A phenylalanine in a loop of ribosome-binding factor A, from Clostridia, offered a binder the only aromatic side chain of a site that also spanned strands and helices. The starting design was a 93-residue minibinder that met this target mainly through two helices. All structures and outcomes here were computed rather than measured, and real binding may differ.

Target sequence: MGYRANRLGEEIKRIVTDLLRTEIKDPRISPFTTVTEVDVSKDLRYAKIYVSVLGEREEQQRTLEGLQNASGFIRSELGKQIRLRYNPEITFCLDSSIQHGLKINQILHDLAKEQE

Starting binder sequence: NKFAGFSKGEEREIKKGLRAFIKKLEDFIPDQYDFLDFFKSRVKYYEAKAKADPGDQDAIAKAAMYKRKVKIQKAYLAYLNNVLKNFKELLAQ

Structure prediction before any mutation:
Amino acid sequence: MGYRANRLGEEIKRIVTDLLRTEIKDPRISPFTTVTEVDVSKDLRYAKIYVSVLGEREEQQRTLEGLQNASGFIRSELGKQIRLRYNPEITFCLDSSIQHGLKINQILHDLAKEQE
Amino acid sequence: NKFAGFSKGEEREIKKGLRAFIKKLEDFIPDQYDFLDFFKSRVKYYEAKAKADPGDQDAIAKAAMYKRKVKIQKAYLAYLNNVLKNFKELLAQ
Repeated sequence: MGYRANRLGEEIKRIVTDLLRTEIKDPRISPFTTVTEVDVSKDLRYAKIYVSVLGEREEQQRTLEGLQNASGFIRSELGKQIRLRYNPEITFCLDSSIQHGLKINQILHDLAKEQE
Repeated sequence: NKFAGFSKGEEREIKKGLRAFIKKLEDFIPDQYDFLDFFKSRVKYYEAKAKADPGDQDAIAKAAMYKRKVKIQKAYLAYLNNVLKNFKELLAQ
């Protein structure tokens, strides 16, 4: 059912958020990492986990590397907490949309000054 | 009117993007307050632990670390709230 992918995505978001706060100790992972969205495939086999990371590009990339290194542990924990026939394969992706919108805010302010 | 130099179609597309980002930011900010609350709870926990055992250097270091995270998170939230306000003002034009 269509709600299964959306429900699974919401559950994965909650579980991964809790794991990042309590269980994952990889120093590459910024403490300012927010899971913003989880996109689960229709067949429930794949999940893309989007994260927003406060900081510069280097910190964001280091965080992504730490998350990928921890992906086996995270997948195992998901399997324990979500009773699915198959654990989904997980991939971490940067969500740059917050930073993008913040940059657009500055551009719009600059344009307003030129028009005034 | 900050949109005076744009066509009606261009203004519509810009406002559509503003509304989408405002929604995204409104969903994002509560998560950042949750992180702030978490960091504050860790400060309280490690300060109590260090008080109970002043020789616990790990507790002392972690209390200081989480205090720095609280400071950073407060500044970030102030910035995000200001951006949200500015975008809503732009949209109201």

That phenylalanine, target F32, lay among binder F39, K69, I72 and Q73. Elsewhere, binder F28 reached target T34, T36, S52 and I98, while binder F21, Y79, L80 and V83 gathered around target L102. Each mutation below was made in the working design, meaning the best binder up to that point.

## Trial 1: F38→W

The predicted effect of F38→W, in the binder's first helix, was negative. Phenylalanine had rested against target R21, whereas the tryptophan variant could not be placed reliably on the target. The larger ring may have fitted poorly beside the arginine, but there were no dependable new contacts to confirm this. F38 stayed.

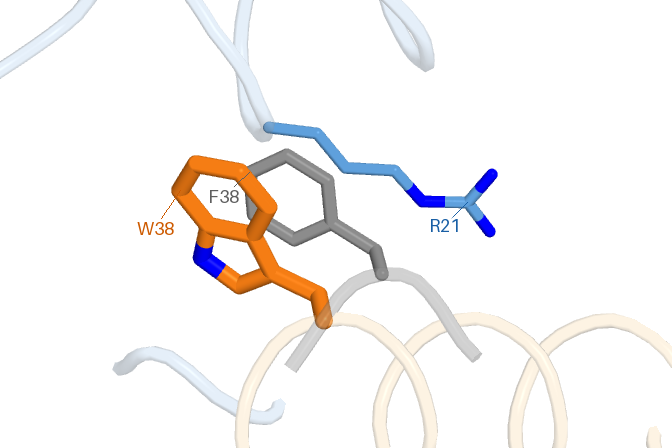
F38→W beside target R21, with the old side chain in gray, the new one in orange and the target in blue. Each close-up shows one of several predicted models, with close polar atoms joined by dashes; the text counts only contacts that most of the models share.

## Trial 2: D31→Y

D31→Y, also in the first helix, gave a poorer predicted binder. Aspartate had touched target T34, and with tyrosine the arrangement of the complex became uncertain. Either the added bulk or the lost negative charge could have been responsible. The working design kept D31.

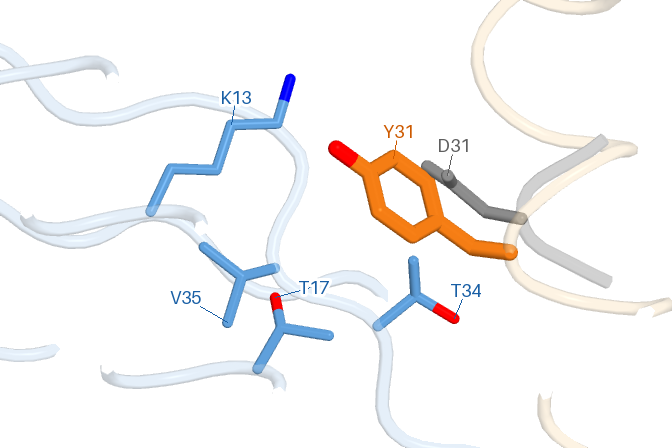
D31→Y with target K13, T17, T34 and V35.

## Trial 3: V83→A

With V83→A in the second helix, predicted affinity increased. Valine had pressed against target L102 and N105, while alanine only grazed L102. Less contact can help: the smaller side chain may have eased crowding, and alanine generally suits a helix better than branched valine does. A83 entered the working design.

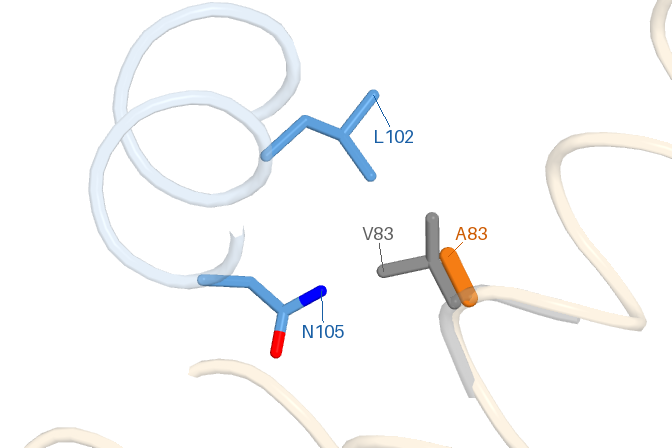
V83→A facing target L102 and N105.

## Trial 4: Y76→F

Y76→F, in the second helix, was predicted to impair binding severely. Tyrosine had leaned on target L54, and without its hydroxyl no trustworthy binding arrangement emerged. That nonpolar contact did not explain so large an effect in this design. Y76 was retained.

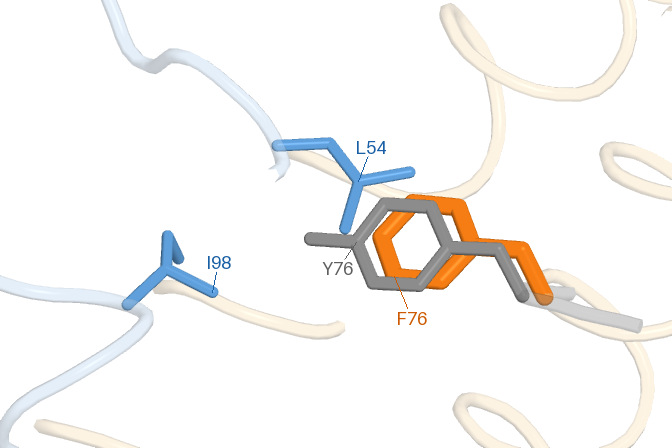
Y76→F near target L54 and I98, with the variant overlaid on the earlier design's pose.

## Trial 5: K69→Y

K69→Y, in the second helix, was computed to be strongly favorable. Tyrosine met the same target loop residues as lysine, P31 and F32, but a flat aromatic ring probably suited proline and phenylalanine better than a flexible, charged chain. The gain came even though binder K24 lost a hydrogen bond to target S97 and binder D31 lost contact with target T34. Y69 was carried forward.

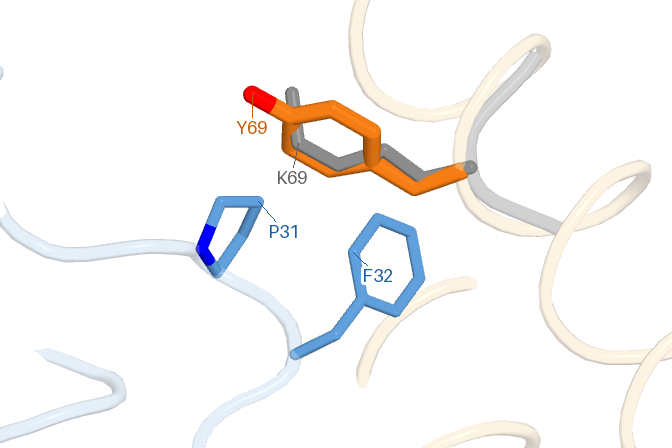
K69→Y against target P31 and F32.

## Trial 6: Y69→F

Predicted affinity hardly moved with Y69→F. Both rings lay against target P31 and F32, suggesting that the ring itself supplied the advantage over lysine and the hydroxyl added little. The working design kept tyrosine.

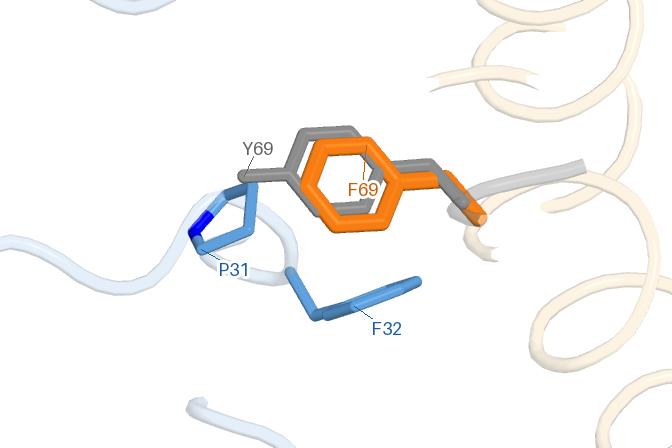
Y69→F beside target P31 and F32.

## Trial 7: L90→Y

L90→Y, near the end of the second helix, had an essentially neutral predicted effect. Leucine contacted target L108 and H109, and tyrosine extended that reach to A112. Covering more of this target helix brought no evident benefit, so L90 remained.

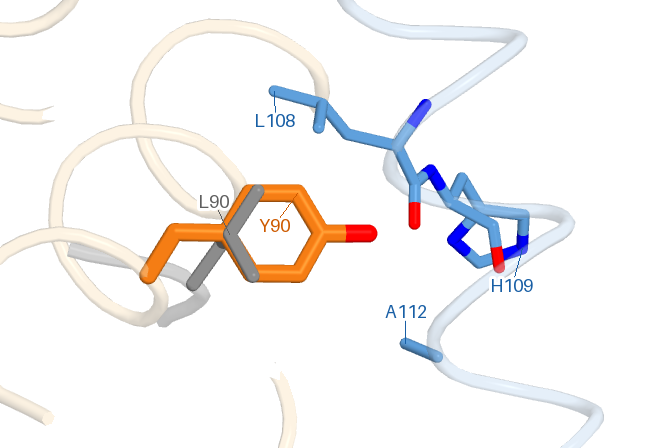
L90→Y along target L108, H109 and A112.

## Trial 8: F35→A

F35→A, in the first helix, produced a better predicted binder. Phenylalanine had covered target R21, T33 and T34, whereas alanine merely brushed R21. Meanwhile, binder D31 regained contact with target T34, and binder F39 reached target P31. Removing the bulky ring may have let these neighbors settle closer to the target. A35 joined A83 and Y69 in the working design.

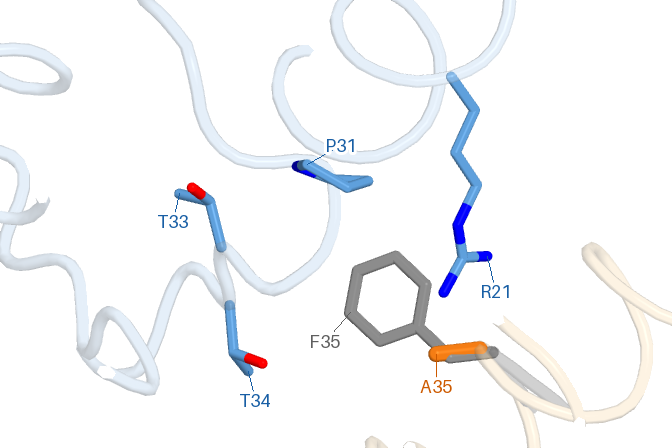
F35→A with target R21, P31, T33 and T34.

## Trial 9: Y76→F

Made in the updated working design, Y76→F left predicted binding about the same. Either ring rested on target L54. The mutation had been very damaging before Y69 and A35 were present, so a better fit elsewhere may have made the interface more tolerant. A mutation's effect can depend on the rest of the sequence. Y76 stayed.

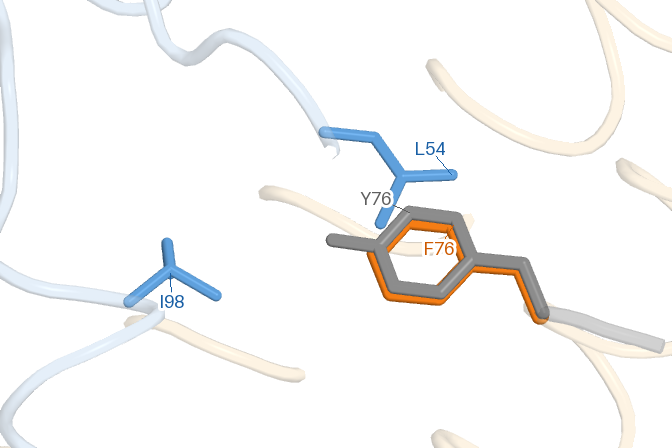
Y76→F beside target L54 and I98.

## Trial 10: A4→S

A4→S, in the binder's N-terminal loop, was computed to be neutral. Alanine had only skimmed target Q115, and serine formed a hydrogen bond to it. An exposed hydrogen bond often just replaces bonds to water, which may explain the lack of gain. Serine was not adopted.

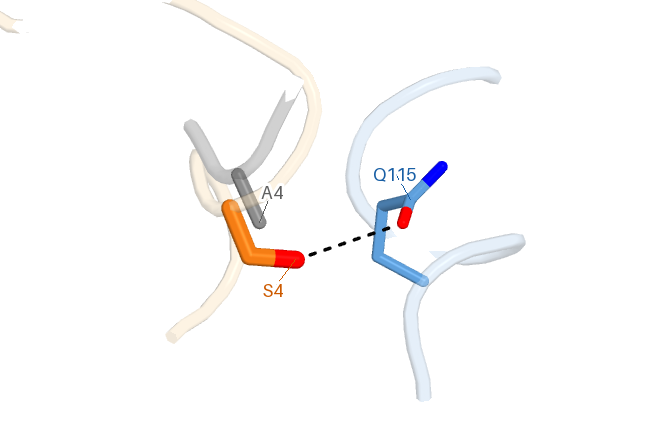
A4→S next to target Q115.

## Trial 11: Y45→K

Y45→K, in the first helix, made no appreciable difference to predicted affinity. Neither side chain had a lasting contact with the target, consistent with a position away from the interface that could accept very different chemistry. Y45 was left in place.

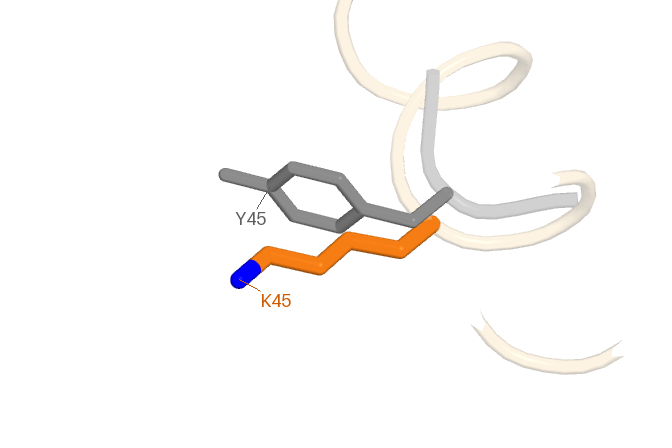
Y45→K, with no target residue near enough to draw.

## Trial 12: Q32→I

Q32→I, in the first helix, gave a comparable predicted binder. Glutamine's hydrogen bond to target T34 became a nonpolar contact; threonine, with a hydroxyl and a methyl group, can support either. Binder G5 gained a backbone hydrogen bond to target Q115 and binder F21 reached target N105, while binder D31 and L90 parted from target T34 and L108, respectively. These shifts may have balanced out, and Q32 was kept.

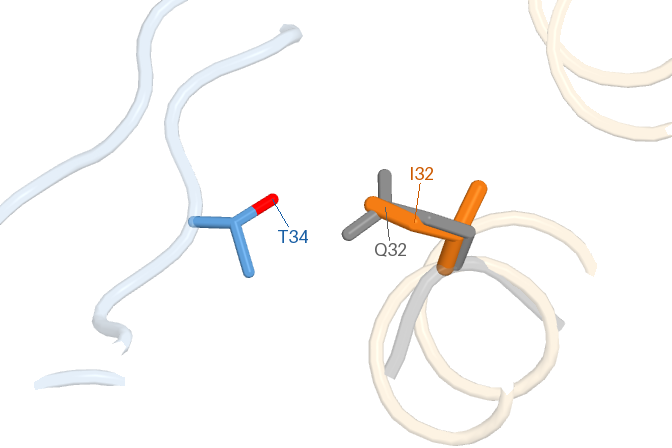
Q32→I beside target T34.

## Trial 13: D34→E

The predicted effect of D34→E, in the first helix, was negligible. Both acidic side chains made only glancing contact with target R21, so the extra length produced no salt bridge. Binder L90 slipped away from target L108 at no apparent cost. D34 remained.

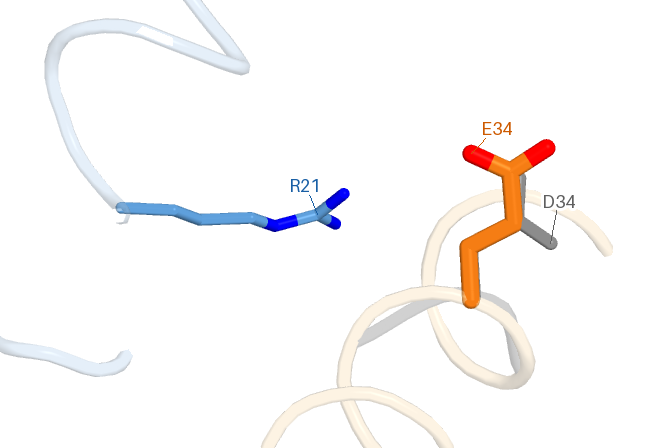
D34→E near target R21.

## Trial 14: F28→M

Predicted affinity decreased sharply with F28→M in the first helix. The ring had spanned target T34, T36 and S52 on the strands and I98 on a helix, but methionine held only I98. Binder K2 also lost its contact and salt bridge with target E116, and binder D31 lost target T34. A flexible hydrophobic chain apparently could not replace a broad ring across this junction. F28 was retained.

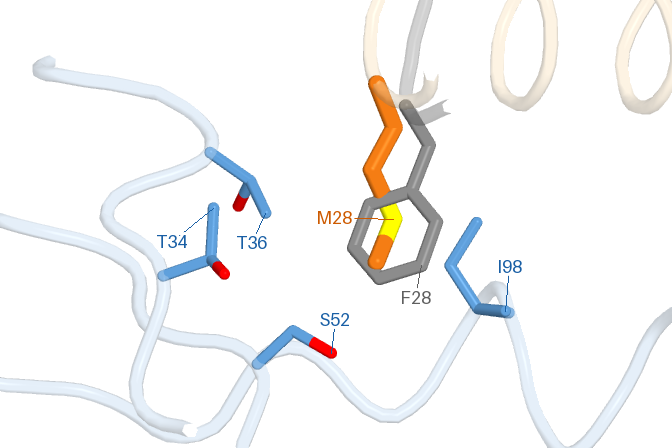
F28→M among target T34, T36, S52 and I98.

## Trial 15: K2→A

K2→A, in the N-terminal loop, was predicted neither to improve nor to impair binding. Lysine had touched target A112 and formed a salt bridge with E116. Alanine kept only A112, while binder F87 gained contact with target L102. The salt bridge seemed dispensable, but with no gain from the change, K2 stayed.

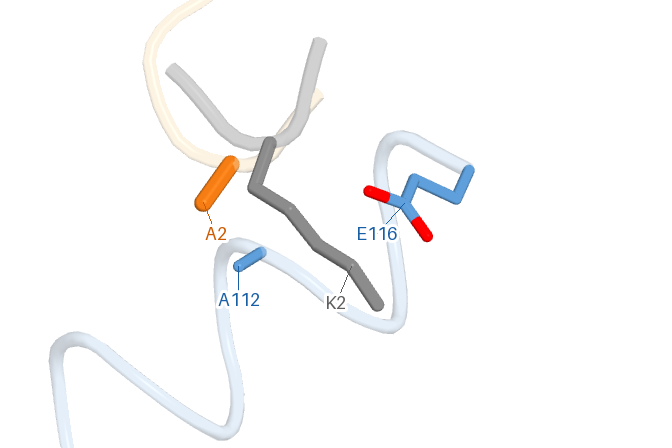
K2→A with target A112 and E116.

## Trial 16: F28→Q

F28→Q was computed to be unfavorable. Glutamine preserved contact with target T36 and I98 and hydrogen-bonded to D95, but gave up T34 and S52. Binder L25 replaced binder K24 against target I98, and binder K2 and Q73 lost close contact with target E116 and F32, respectively. As with methionine, incomplete coverage of the strands was a plausible cause, and the new hydrogen bond did not make up the difference. The working design kept F28.

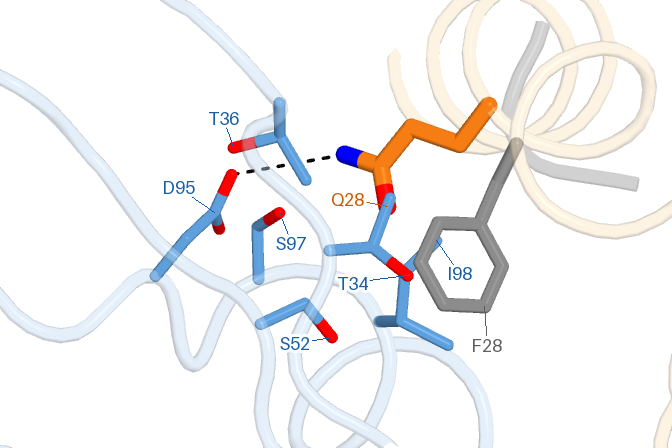
F28→Q among target T34, T36, S52, D95, S97 and I98.

## Trial 17: Y79→M

With Y79→M in the second helix, predicted affinity held steady. Methionine lay against target L102 as tyrosine had, suggesting that a nonpolar chain sufficed here. Binder K24 gained a salt bridge to target D95, and binder Y76 reached target L102 and hydrogen-bonded to Q99. Perhaps offsetting this, binder K2 lost target E116 and binder F21 lost target L102. Y79 was kept.

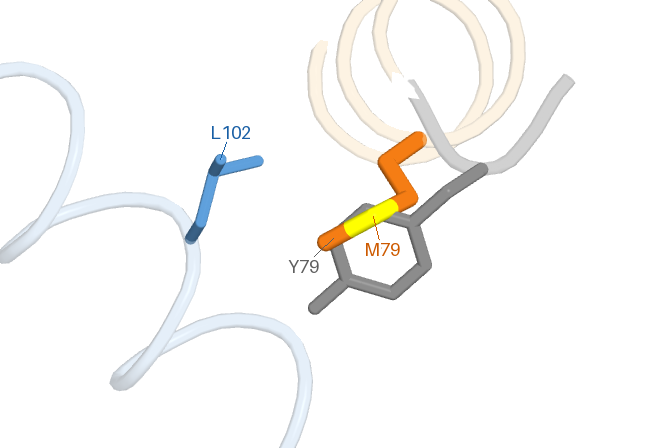
Y79→M against target L102.

## Trial 18: K2→F

K2→F yielded neither a better nor a poorer predicted binder. The ring left target A112 and E116 for L108, a natural hydrophobic partner. Binder A83 gained target N105 and binder F87 gained target G101 and I104, while binder F21 and N86 lost their packing against target L102 and H109, respectively. The rearrangement offered no net advantage, and the mutation was set aside.

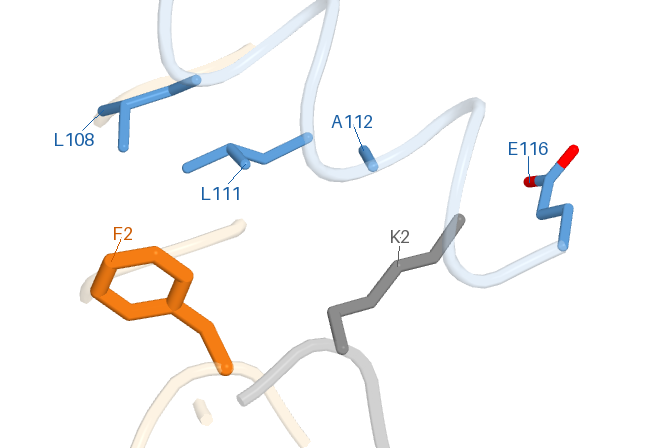
K2→F with target L108, L111, A112 and E116.

## Trial 19: K2→N

The computed effect of K2→N was neutral. Like alanine, asparagine retained target A112 and lost the salt bridge to E116, while binder F87 picked up target L102. Small, aromatic and polar replacements had all matched lysine, implying that this loop position contributed little. K2 remained.

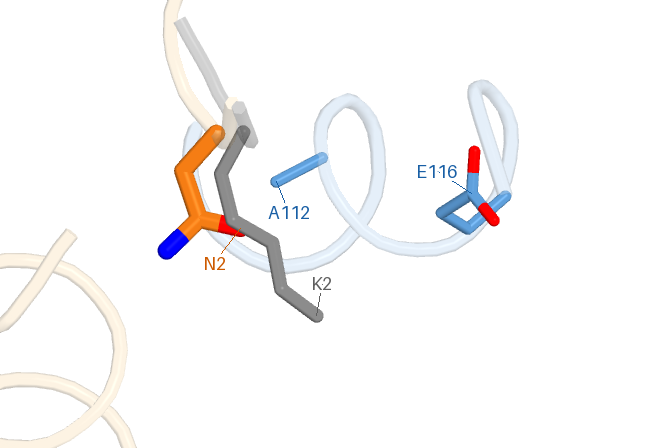
K2→N near target A112 and E116.

## The final design and the target's preferences

The best design overall carried V83→A, K69→Y and F35→A. It was a far better predicted binder than the start, and its interface was modelled with confidence.

Final binder sequence: NKFAGFSKGEEREIKKGLRAFIKKLEDFIPDQYDALDFFKSRVKYYEAKAKADPGDQDAIAKAAMYKRYVKIQKAYLAYLNNALKNFKELLAQ

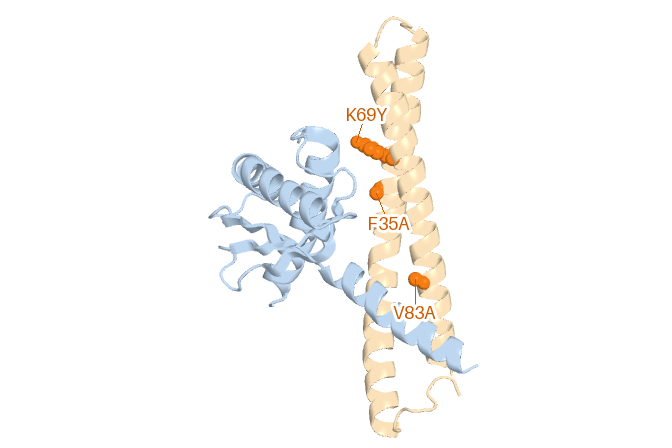
The whole final complex, with the target in pale blue, the binder in pale orange and the side chains that differ from the start as orange spheres.

The predictions favored aromatic rings at two binder positions: phenylalanine at 28, bridging the target's strands and I98, and tyrosine or phenylalanine at 69, against target P31 and F32. Binder F39, I72 and Q73 completed the contact with that loop, while binder F21, L25, Y79 and L80 formed a largely nonpolar surface around target L102. At binder positions 35 and 83, alanine was preferred to the larger starting residues, even though it touched less of the target.

The changes to avoid were methionine or glutamine at binder position 28, tryptophan at 38 and tyrosine at 31, where aspartate formed a salt bridge with target K13 in the final model. Tyrosine was the safer choice at binder position 76, since phenylalanine was tolerated in only one of two backgrounds. At the edges of the interface, including binder positions 2, 4 and 90, new contacts left predicted affinity about where it had been.